User: The target is the sulfate transporter/antisigma-factor antagonist STAS.

Target sequence: MERVPVLKIGDTLLVSIQIDMEDQVALQLQEDLAEKIVATGCHGVIIDISALDIVDSFVGRTLATIASVSKVLDADTVVVGMRPAVAITLVELGLSLPGIRTALNVELGMELLARARVDDDPESDEEQAGTDPESAVSHP

Starting nanobody, numbered sequentially along the chain: EVQLVESGGGLVQPGRSLTLSCAASGFTFSDSVMGWYRQAPGKQRELVAAIFNEVTSYADSVKGRFTISRDNAKNSIYLQMNSLRPEDTALYYCAAALLYEPPLYWGQGTQVTVSS

Predicted structure:
Amino acid sequence: MERVPVLKIGDTLLVSIQIDMEDQVALQLQEDLAEKIVATGCHGVIIDISALDIVDSFVGRTLATIASVSKVLDADTVVVGMRPAVAITLVELGLSLPGIRTALNVELGMELLARARVDDDPESDEEQAGTDPESAVSHP
Amino acid sequence: EVQLVESGGGLVQPGRSLTLSCAASGFTFSDSVMGWYRQAPGKQRELVAAIFNEVTSYADSVKGRFTISRDNAKNSIYLQMNSLRPEDTALYYCAAALLYEPPLYWGQGTQVTVSS
């Protein structure tokens, strides 16, 4: 059985969806990706769909499922290479892909993932930890 | 109808142990990716442990102290928490993502309080 390669680049997994991906191959990809995220602890997943001209509800559900699996494992998903016609079709199928971000290409997707990890933690902790409003109000 | 029901939380002293359970229903359990999350007051939710099939992973802060396990016959996952610390005080959630189905599911949570 054909398998979609899951490539690891730093803290990110990269997958490319092909035009002729059979249903059984897509199901296997979901399992392989879940296993690889758990095994490696990666925090990012990039799904390259630039090869897709047309999507159906099965491909849309596959993307949504990958995003859900990744989210349970504390990994963010970015879809790259989405053509306008594909984006329209996904909206029409009611698959807005909540919790999935998009980027033009892999390079921008990697940058987006790197920024998302910084934005999650440091500023919130810094605001809470170092501030004492009563010290700043010494008027009395 | 998918349900995740956590249990086993409580008040314990530092250095003691607890076992959390999450009973799942309404889906094919053996094909699920499951994990334990925790959220302390004023903090963001964090992944504590995850399991898919026999592969497991842990947050750095709990490695060597916590163990996740899975019992497909009982449709349950467990979190054995040893050498508990006050920093482990949190509401602990079970989460599930099913292969081949998009929705992510959350339990209601069970409180763990570690206090001297």
């Amino acid at each position: 059985m054909e398998r979609v390669p899951v490539l690891k680049i730093g803290d990110t997994l990269l997958v490319s969806i092909q035009i002729d991906m059979e249903d059984q191959v897509a199901l296997q990809l979901q399992e392989d990706l879940a296993e690889k995220i758990v095994a490696t602890g990666c925090h990012g997943v990039i799904i390259d769909i630039s090869a897709l001209d047309i999507v159906d509800s099965f491909v849309g559900r596959t993307l949504a499922t990958i995003a859900s699996v990744s989210k349970v494992l504390d990994a963010d998903t970015v879809v790259v290479g989405m053509r306008p016609a594909v984006a329209i079709t996904l909206v029409e199928l009611g698959l807005s892909l909540p919790g999935i971000r998009t980027a033009l290409n892999v390079e921008l997707g990697m940058e987006l993932l790197a920024r998302a990890r910084v934005d999650d933690d440091p500023e919130s902790d810094e605001e809470q930890a170092g501030t004492d409003p009563e010290s700043a109000v010494s008027h009395p | 109808e998918v349900q995740l029901v956590e249990s086993g939380g409580g008040l314990v002293q530092p250095g003691r142990s607890l076992t959390l359970s999450c009973a799942a229903s309404g889906f094919t359990f053996s094909d699920s990716v499951m994990g334990w999350y925790r959220q302390a007051p004023g903090k963001q939710r964090e992944l504590v442990a995850a399991i898919f099939n026999e592969v497991t992973s842990y947050a750095d802060s709990v490695k060597g102290r916590f163990t996740i396990s899975r019992d497909n016959a009982k449709n349950s996952i467990y979190l054995q928490m040893n050498s508990l610390r006050p920093e482990d005080t949190a509401l602990y959630y079970c989460a599930a993502a099913l292969l081949y189905e998009p929705p992510l599911y959350w339990g209601q949570g069970t409180q763990v309080t570690v206090s001297s």

Expert: All structures and outcomes here are computed predictions, untested by experiment.

User: What does p.Tyr100Leu do in the binder's CDR3?

Expert: The modelled interface deteriorates. Tyr100 rests against target Leu27, and its backbone hydrogen-bonds to target Gln30. With leucine, no reliable pose emerges, so a hydrophobic side chain alone may not replace the ring. The starting sequence remains the working design.

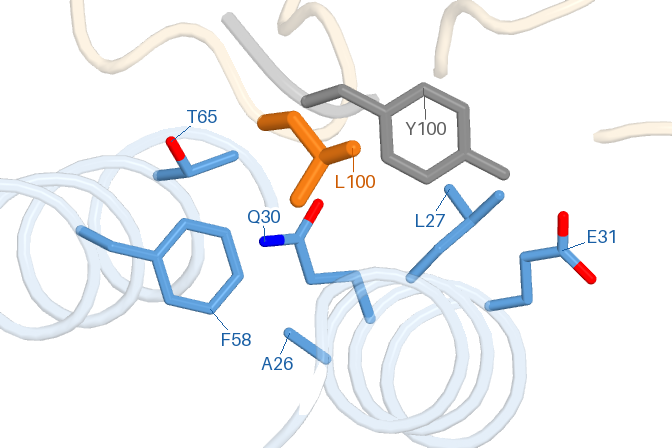
Close-up of p.Tyr100Leu near target Leu27, Gln30 and Glu31, with the old side chain gray, the new one orange and target residues blue. Only one of the repeated predictions is pictured each time, with dashes for its possible hydrogen bonds; the text goes by what most predictions agree on, which may be fewer bonds.

User: How about p.Ser57Arg + p.Pro102Glu?

Expert: The pair brings a predicted loss and is dropped. Ser57 in CDR2 meets target Val38, while Pro102 in CDR3 touches target Ala64 and bonds through its backbone to target Ser68. The variant cannot be placed confidently. Long, charged side chains may suit these largely nonpolar contacts poorly, but neither substitution is isolated.

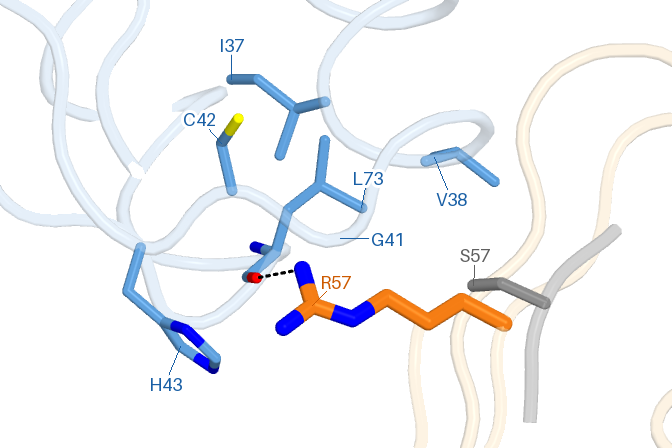
The p.Ser57Arg substitution beside target Val38 and Leu73.

User: And p.Phe52Trp + p.Leu99Ile?

Expert: The prediction is about level, so the working design stays. Originally, Phe52 in CDR2 lies against target Glu31, Ala34 and Glu35, and Leu99 in CDR3 against target Gln30 and Glu31. The variant docks differently: Trp52 meets target Met82, Pro84 and Ala87, and Ile99 has no consistent partner. That reveals little about their fit at the original site.

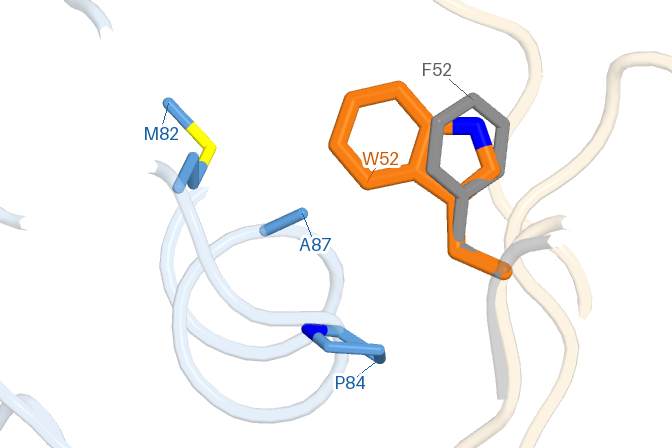
The p.Phe52Trp substitution near target Met82, Pro84 and Ala87, with the old binder laid onto the new pose.

User: What comes of p.Thr56Ala + p.Glu101Asp?

Expert: A predicted loss, and neither is kept. Thr56 in CDR2 only grazes target Val38, as Glu101 in CDR3 does target Thr65. Such marginal contacts do not explain why the variant lacks a dependable pose.

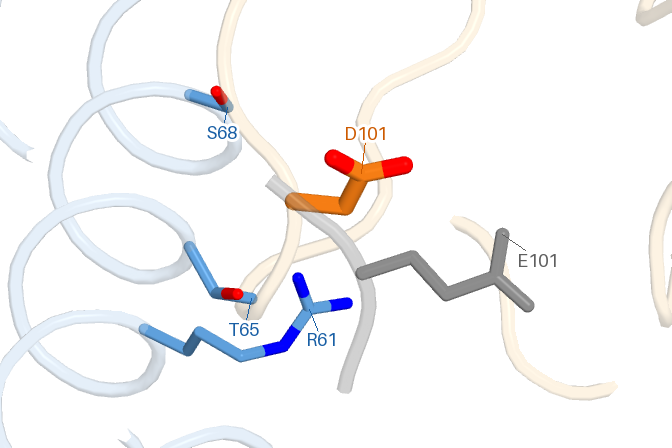
The p.Glu101Asp substitution laid onto the earlier pose, near target Arg61, Thr65 and Ser68.

User: What about p.Val33Tyr in CDR1?

Expert: The modelled interface deteriorates sharply, so valine stays. Val33 sits against a hydrophobic helical patch, target Val69 and Leu73. Tyrosine leaves the pose uncertain, perhaps because its ring needs more room than the patch offers.

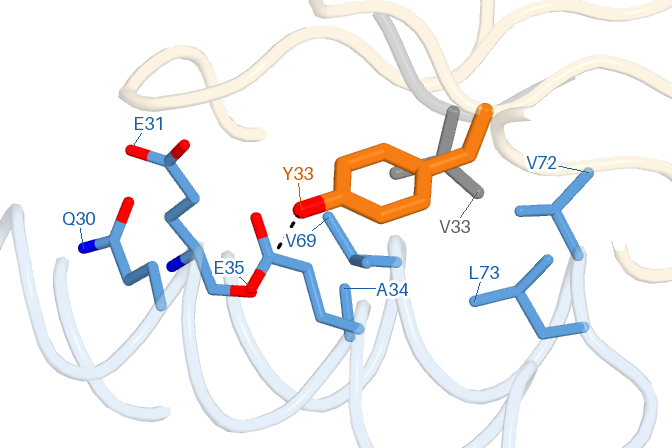
The p.Val33Tyr substitution with target Val69, Val72 and Leu73.

User: And p.Val33Trp at the same position?

Expert: This too is a large predicted loss and is discarded. Valine's packing on target Val69 and Leu73 again gives way to an unresolved pose. The two aromatic replacements together suggest a size limit.

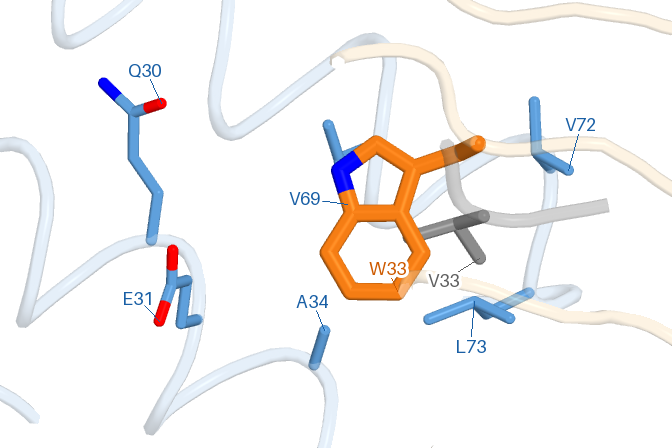
The p.Val33Trp substitution with target Ala34, Val69 and Leu73.

User: How does p.Glu101Pro fare?

Expert: The modelled interface deteriorates, and the working design stands. Glutamate merely brushes target Thr65, yet proline yields no trustworthy pose. Proline restricts the backbone and removes its amide hydrogen, either of which could disturb CDR3.

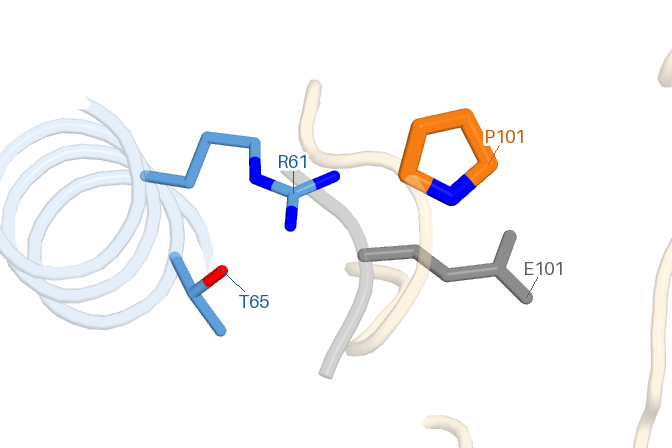
The p.Glu101Pro substitution near target Arg61 and Thr65.

User: How does p.Glu101Ser fare?

Expert: It gives a large predicted gain and becomes the working design. Where glutamate hardly reaches target Thr65, Ser101 hydrogen-bonds to it through the binder's backbone. A small, neutral residue without proline's constraints may let the loop settle against the helix.

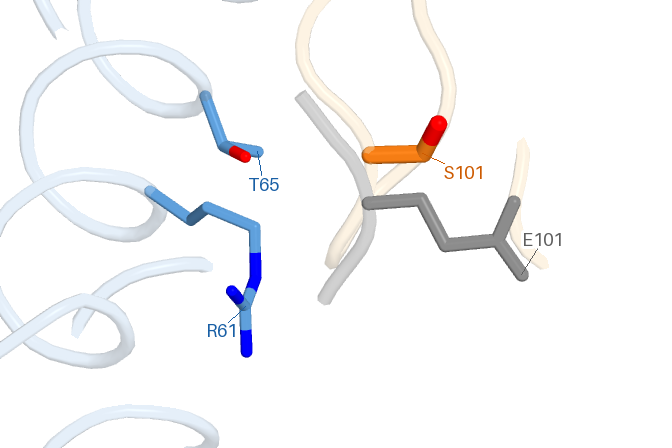
The p.Glu101Ser substitution near target Arg61 and Thr65.

User: On that background, what does p.Leu99Ile + p.Pro102Ala do?

Expert: The modelled interface improves, and both are carried forward. Ile99 keeps leucine's contact with target Glu31 but not Gln30. Ala102 retains proline's packing on target Ala64 and its backbone bond to target Ser68. Elsewhere, binder Val33 loses target Val69, and hydrogen bonds disappear between binder Gln44 and target Asp120 and between binder Tyr100 and target Gln30. These contacts do not account for the gain, and neither substitution can take sole credit.

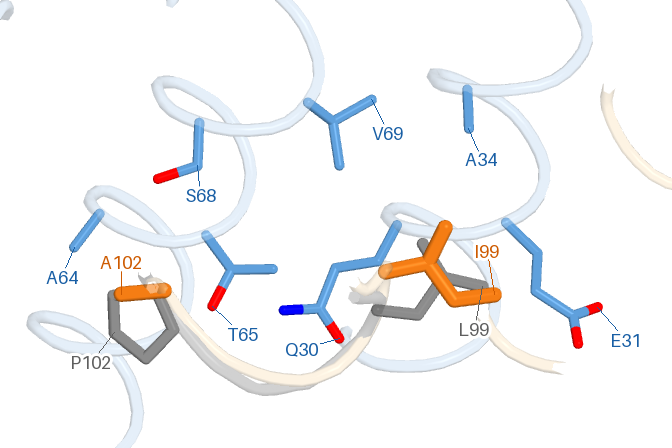
The p.Leu99Ile + p.Pro102Ala substitutions with target Gln30, Glu31, Ala64 and Ser68.

User: What happens with p.Val33Tyr + p.Ala96Met?

Expert: The predicted loss is large, and the pair is set aside. Beforehand, Val33 contacts target Leu73, and Ala96 in CDR3 skims target Val72. Afterwards the binder sits differently, with Met96 on target Leu7 and Tyr33 lacking a stable partner. This echoes the earlier tyrosine result, though methionine may contribute.

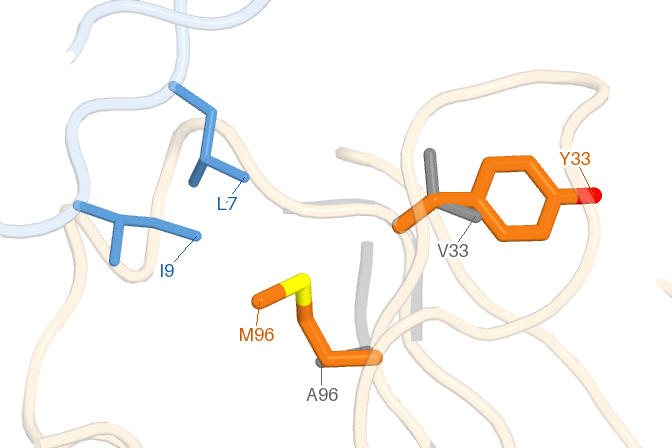
The p.Val33Tyr + p.Ala96Met substitutions with target Leu7 and Ile9, the old binder laid onto the new pose.

User: What about p.Tyr100Ile?

Expert: The modelled interface deteriorates markedly, so tyrosine is retained. Tyr100 leans on target Leu27, whereas the isoleucine variant has no convincing placement. Taken with leucine, this suggests that a flat ring fits here better than a branched aliphatic chain.

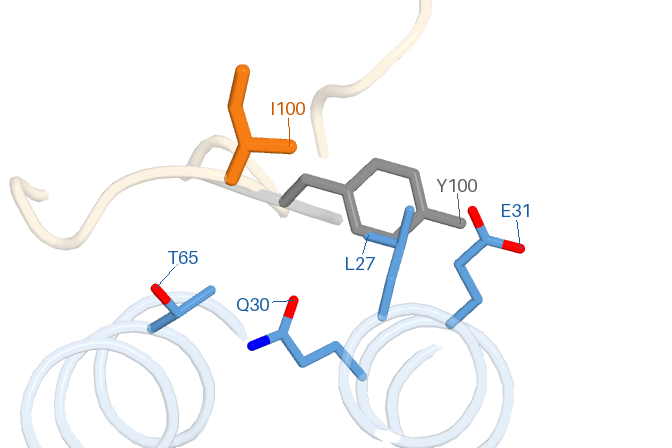
The p.Tyr100Ile substitution beside target Leu27, Gln30 and Glu31.

User: And p.Ile99Trp?

Expert: A large predicted loss leaves the working design unchanged. Ile99 lies against target Glu31, and with tryptophan the pose becomes unreliable. The indole may be too bulky for a site that accepts leucine or isoleucine.

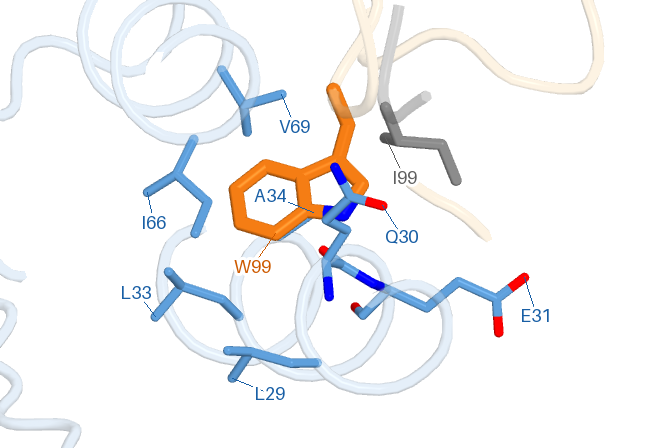
The p.Ile99Trp substitution laid onto the earlier pose, among target Gln30, Glu31, Ala34 and Val69.

User: What does p.Leu104Glu do in CDR3?

Expert: The modelled interface improves, and Glu104 joins the working design. Leucine contacts target Ser68, Lys71 and Val72. Glutamate keeps all three, adding backbone and side-chain hydrogen bonds to Ser68 and a salt bridge with Lys71. Its methylene groups plausibly preserve the packing while its carboxylate complements the polar neighbours. Binder Ala95 also gains contact with target Val72, while binder Ala102 loses its bond to target Ser68.

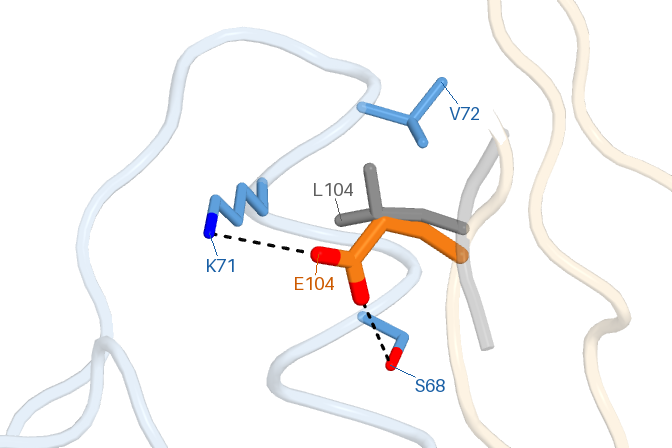
The p.Leu104Glu substitution with target Ser68, Lys71 and Val72.

User: How does p.Thr56Ser + p.Tyr100His compare?

Expert: The modelled interface is essentially unchanged, and neither is adopted. Ser56, like threonine, just brushes target Val38. His100 keeps the contact with target Leu27, adds packing on target Glu31, and hydrogen-bonds to both Gln30 and Glu31. This fits a preference for a ring, although the extra bonds bring the pair no net gain.

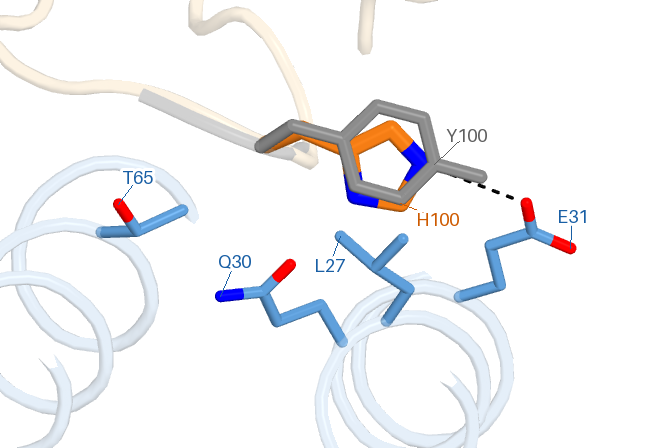
The p.Tyr100His substitution beside target Leu27, Gln30 and Glu31.

User: What follows from p.Ala97Asp + p.Ser101Asp?

Expert: A steep predicted loss, so both are dropped. Ala97 in CDR3 nestles against target Ser68, Val69 and Val72, while Ser101 by now only grazes target Thr65. The variant has no credible pose. Burying a charge against the valines is a plausible cost, but Asp101 could also matter.

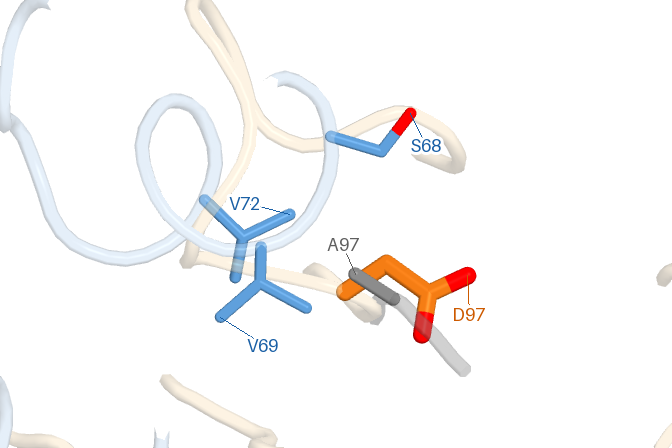
The p.Ala97Asp substitution laid onto the earlier pose, facing target Ser68, Val69 and Val72.

User: And p.Ala95Tyr + p.Ile99Asn?

Expert: The modelled interface deteriorates severely, and the working design holds. In CDR3, Ala95 touches target Val72 and Ile99 touches target Glu31, but the variant cannot be positioned reliably. Crowding by tyrosine, reduced nonpolar packing with asparagine, or both could be responsible.

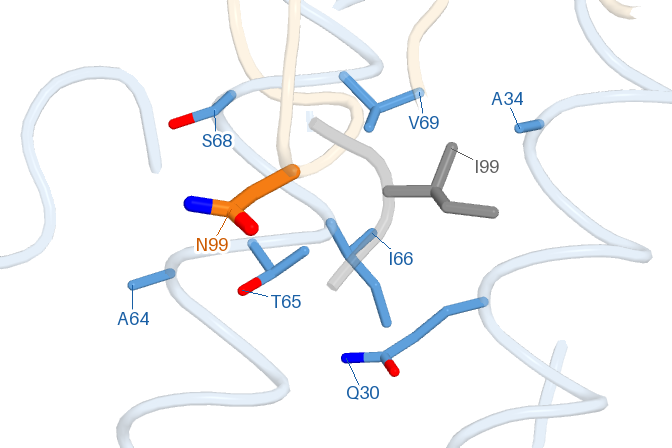
The p.Ile99Asn substitution laid onto the earlier pose, near target Gln30, Ala34 and Val69.

User: What does p.Glu104Ser do?

Expert: There is no clear predicted gain or loss, so glutamate stays. Serine keeps the backbone bond to target Ser68 but gives up glutamate's side-chain bond, its packing and the salt bridge with target Lys71. Binder Trp106 picks up target Val72, and binder Ala97 loses target Ser68. The salt bridge therefore looks dispensable, and the shared backbone bond may matter more.

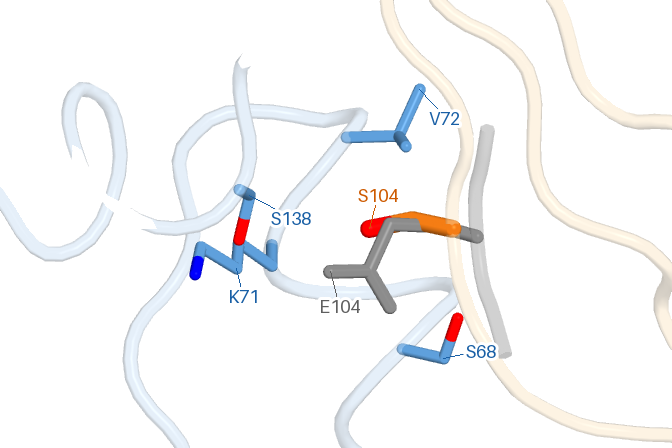
The p.Glu104Ser substitution with target Ser68, Lys71 and Val72.

User: Which design is best overall?

Expert: The one carrying p.Leu99Ile + p.Glu101Ser + p.Pro102Ala + p.Leu104Glu. It shows a large predicted gain over the start, with a confidently modelled interface.

Its sequence: EVQLVESGGGLVQPGRSLTLSCAASGFTFSDSVMGWYRQAPGKQRELVAAIFNEVTSYADSVKGRFTISRDNAKNSIYLQMNSLRPEDTALYYCAAALIYSAPEYWGQGTQVTVSS

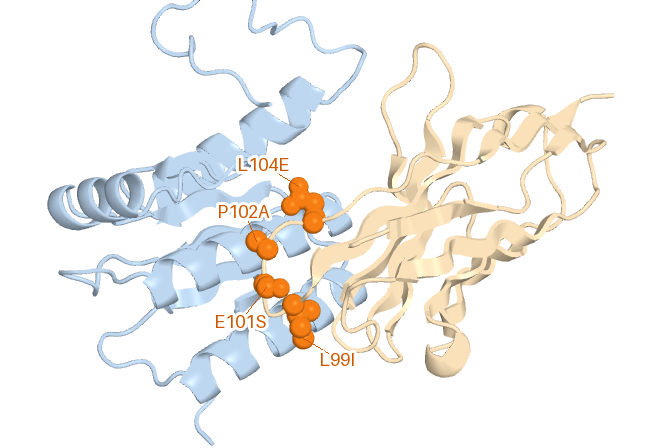
The whole final complex, with the target pale blue, the binder pale orange and side chains that differ from the start as orange spheres.

User: What does this target want from a binder?

Expert: The predictions favor compact, nonpolar side chains at binder positions 33, 95 and 97, covering target Val69, Val72 and Leu73. Further along CDR3, they favor a medium aliphatic residue at 99, a ring at 100 against target Leu27, and serine at 101. Alanine at 102 is supported only together with Ile99. At 104, glutamate or serine allows a backbone bond to target Ser68.

Around these, binder Phe52, Val55 and Ser57 cover the target helix from Ala34 to Ala39. In the framework, Tyr37 bonds to the backbone of target Lys71, Val72 and Asp74, and Leu47 rests on target Leu73 and Asp74, though no variant probes either position.

The predictions argue against bulky aromatics at binder positions 33 and 99, branched aliphatics at 100 and proline at 101. On the weaker evidence of paired substitutions, they also disfavor tyrosine at 95, asparagine at 99, aspartate at 97 or 101, arginine at 57 and glutamate at 102.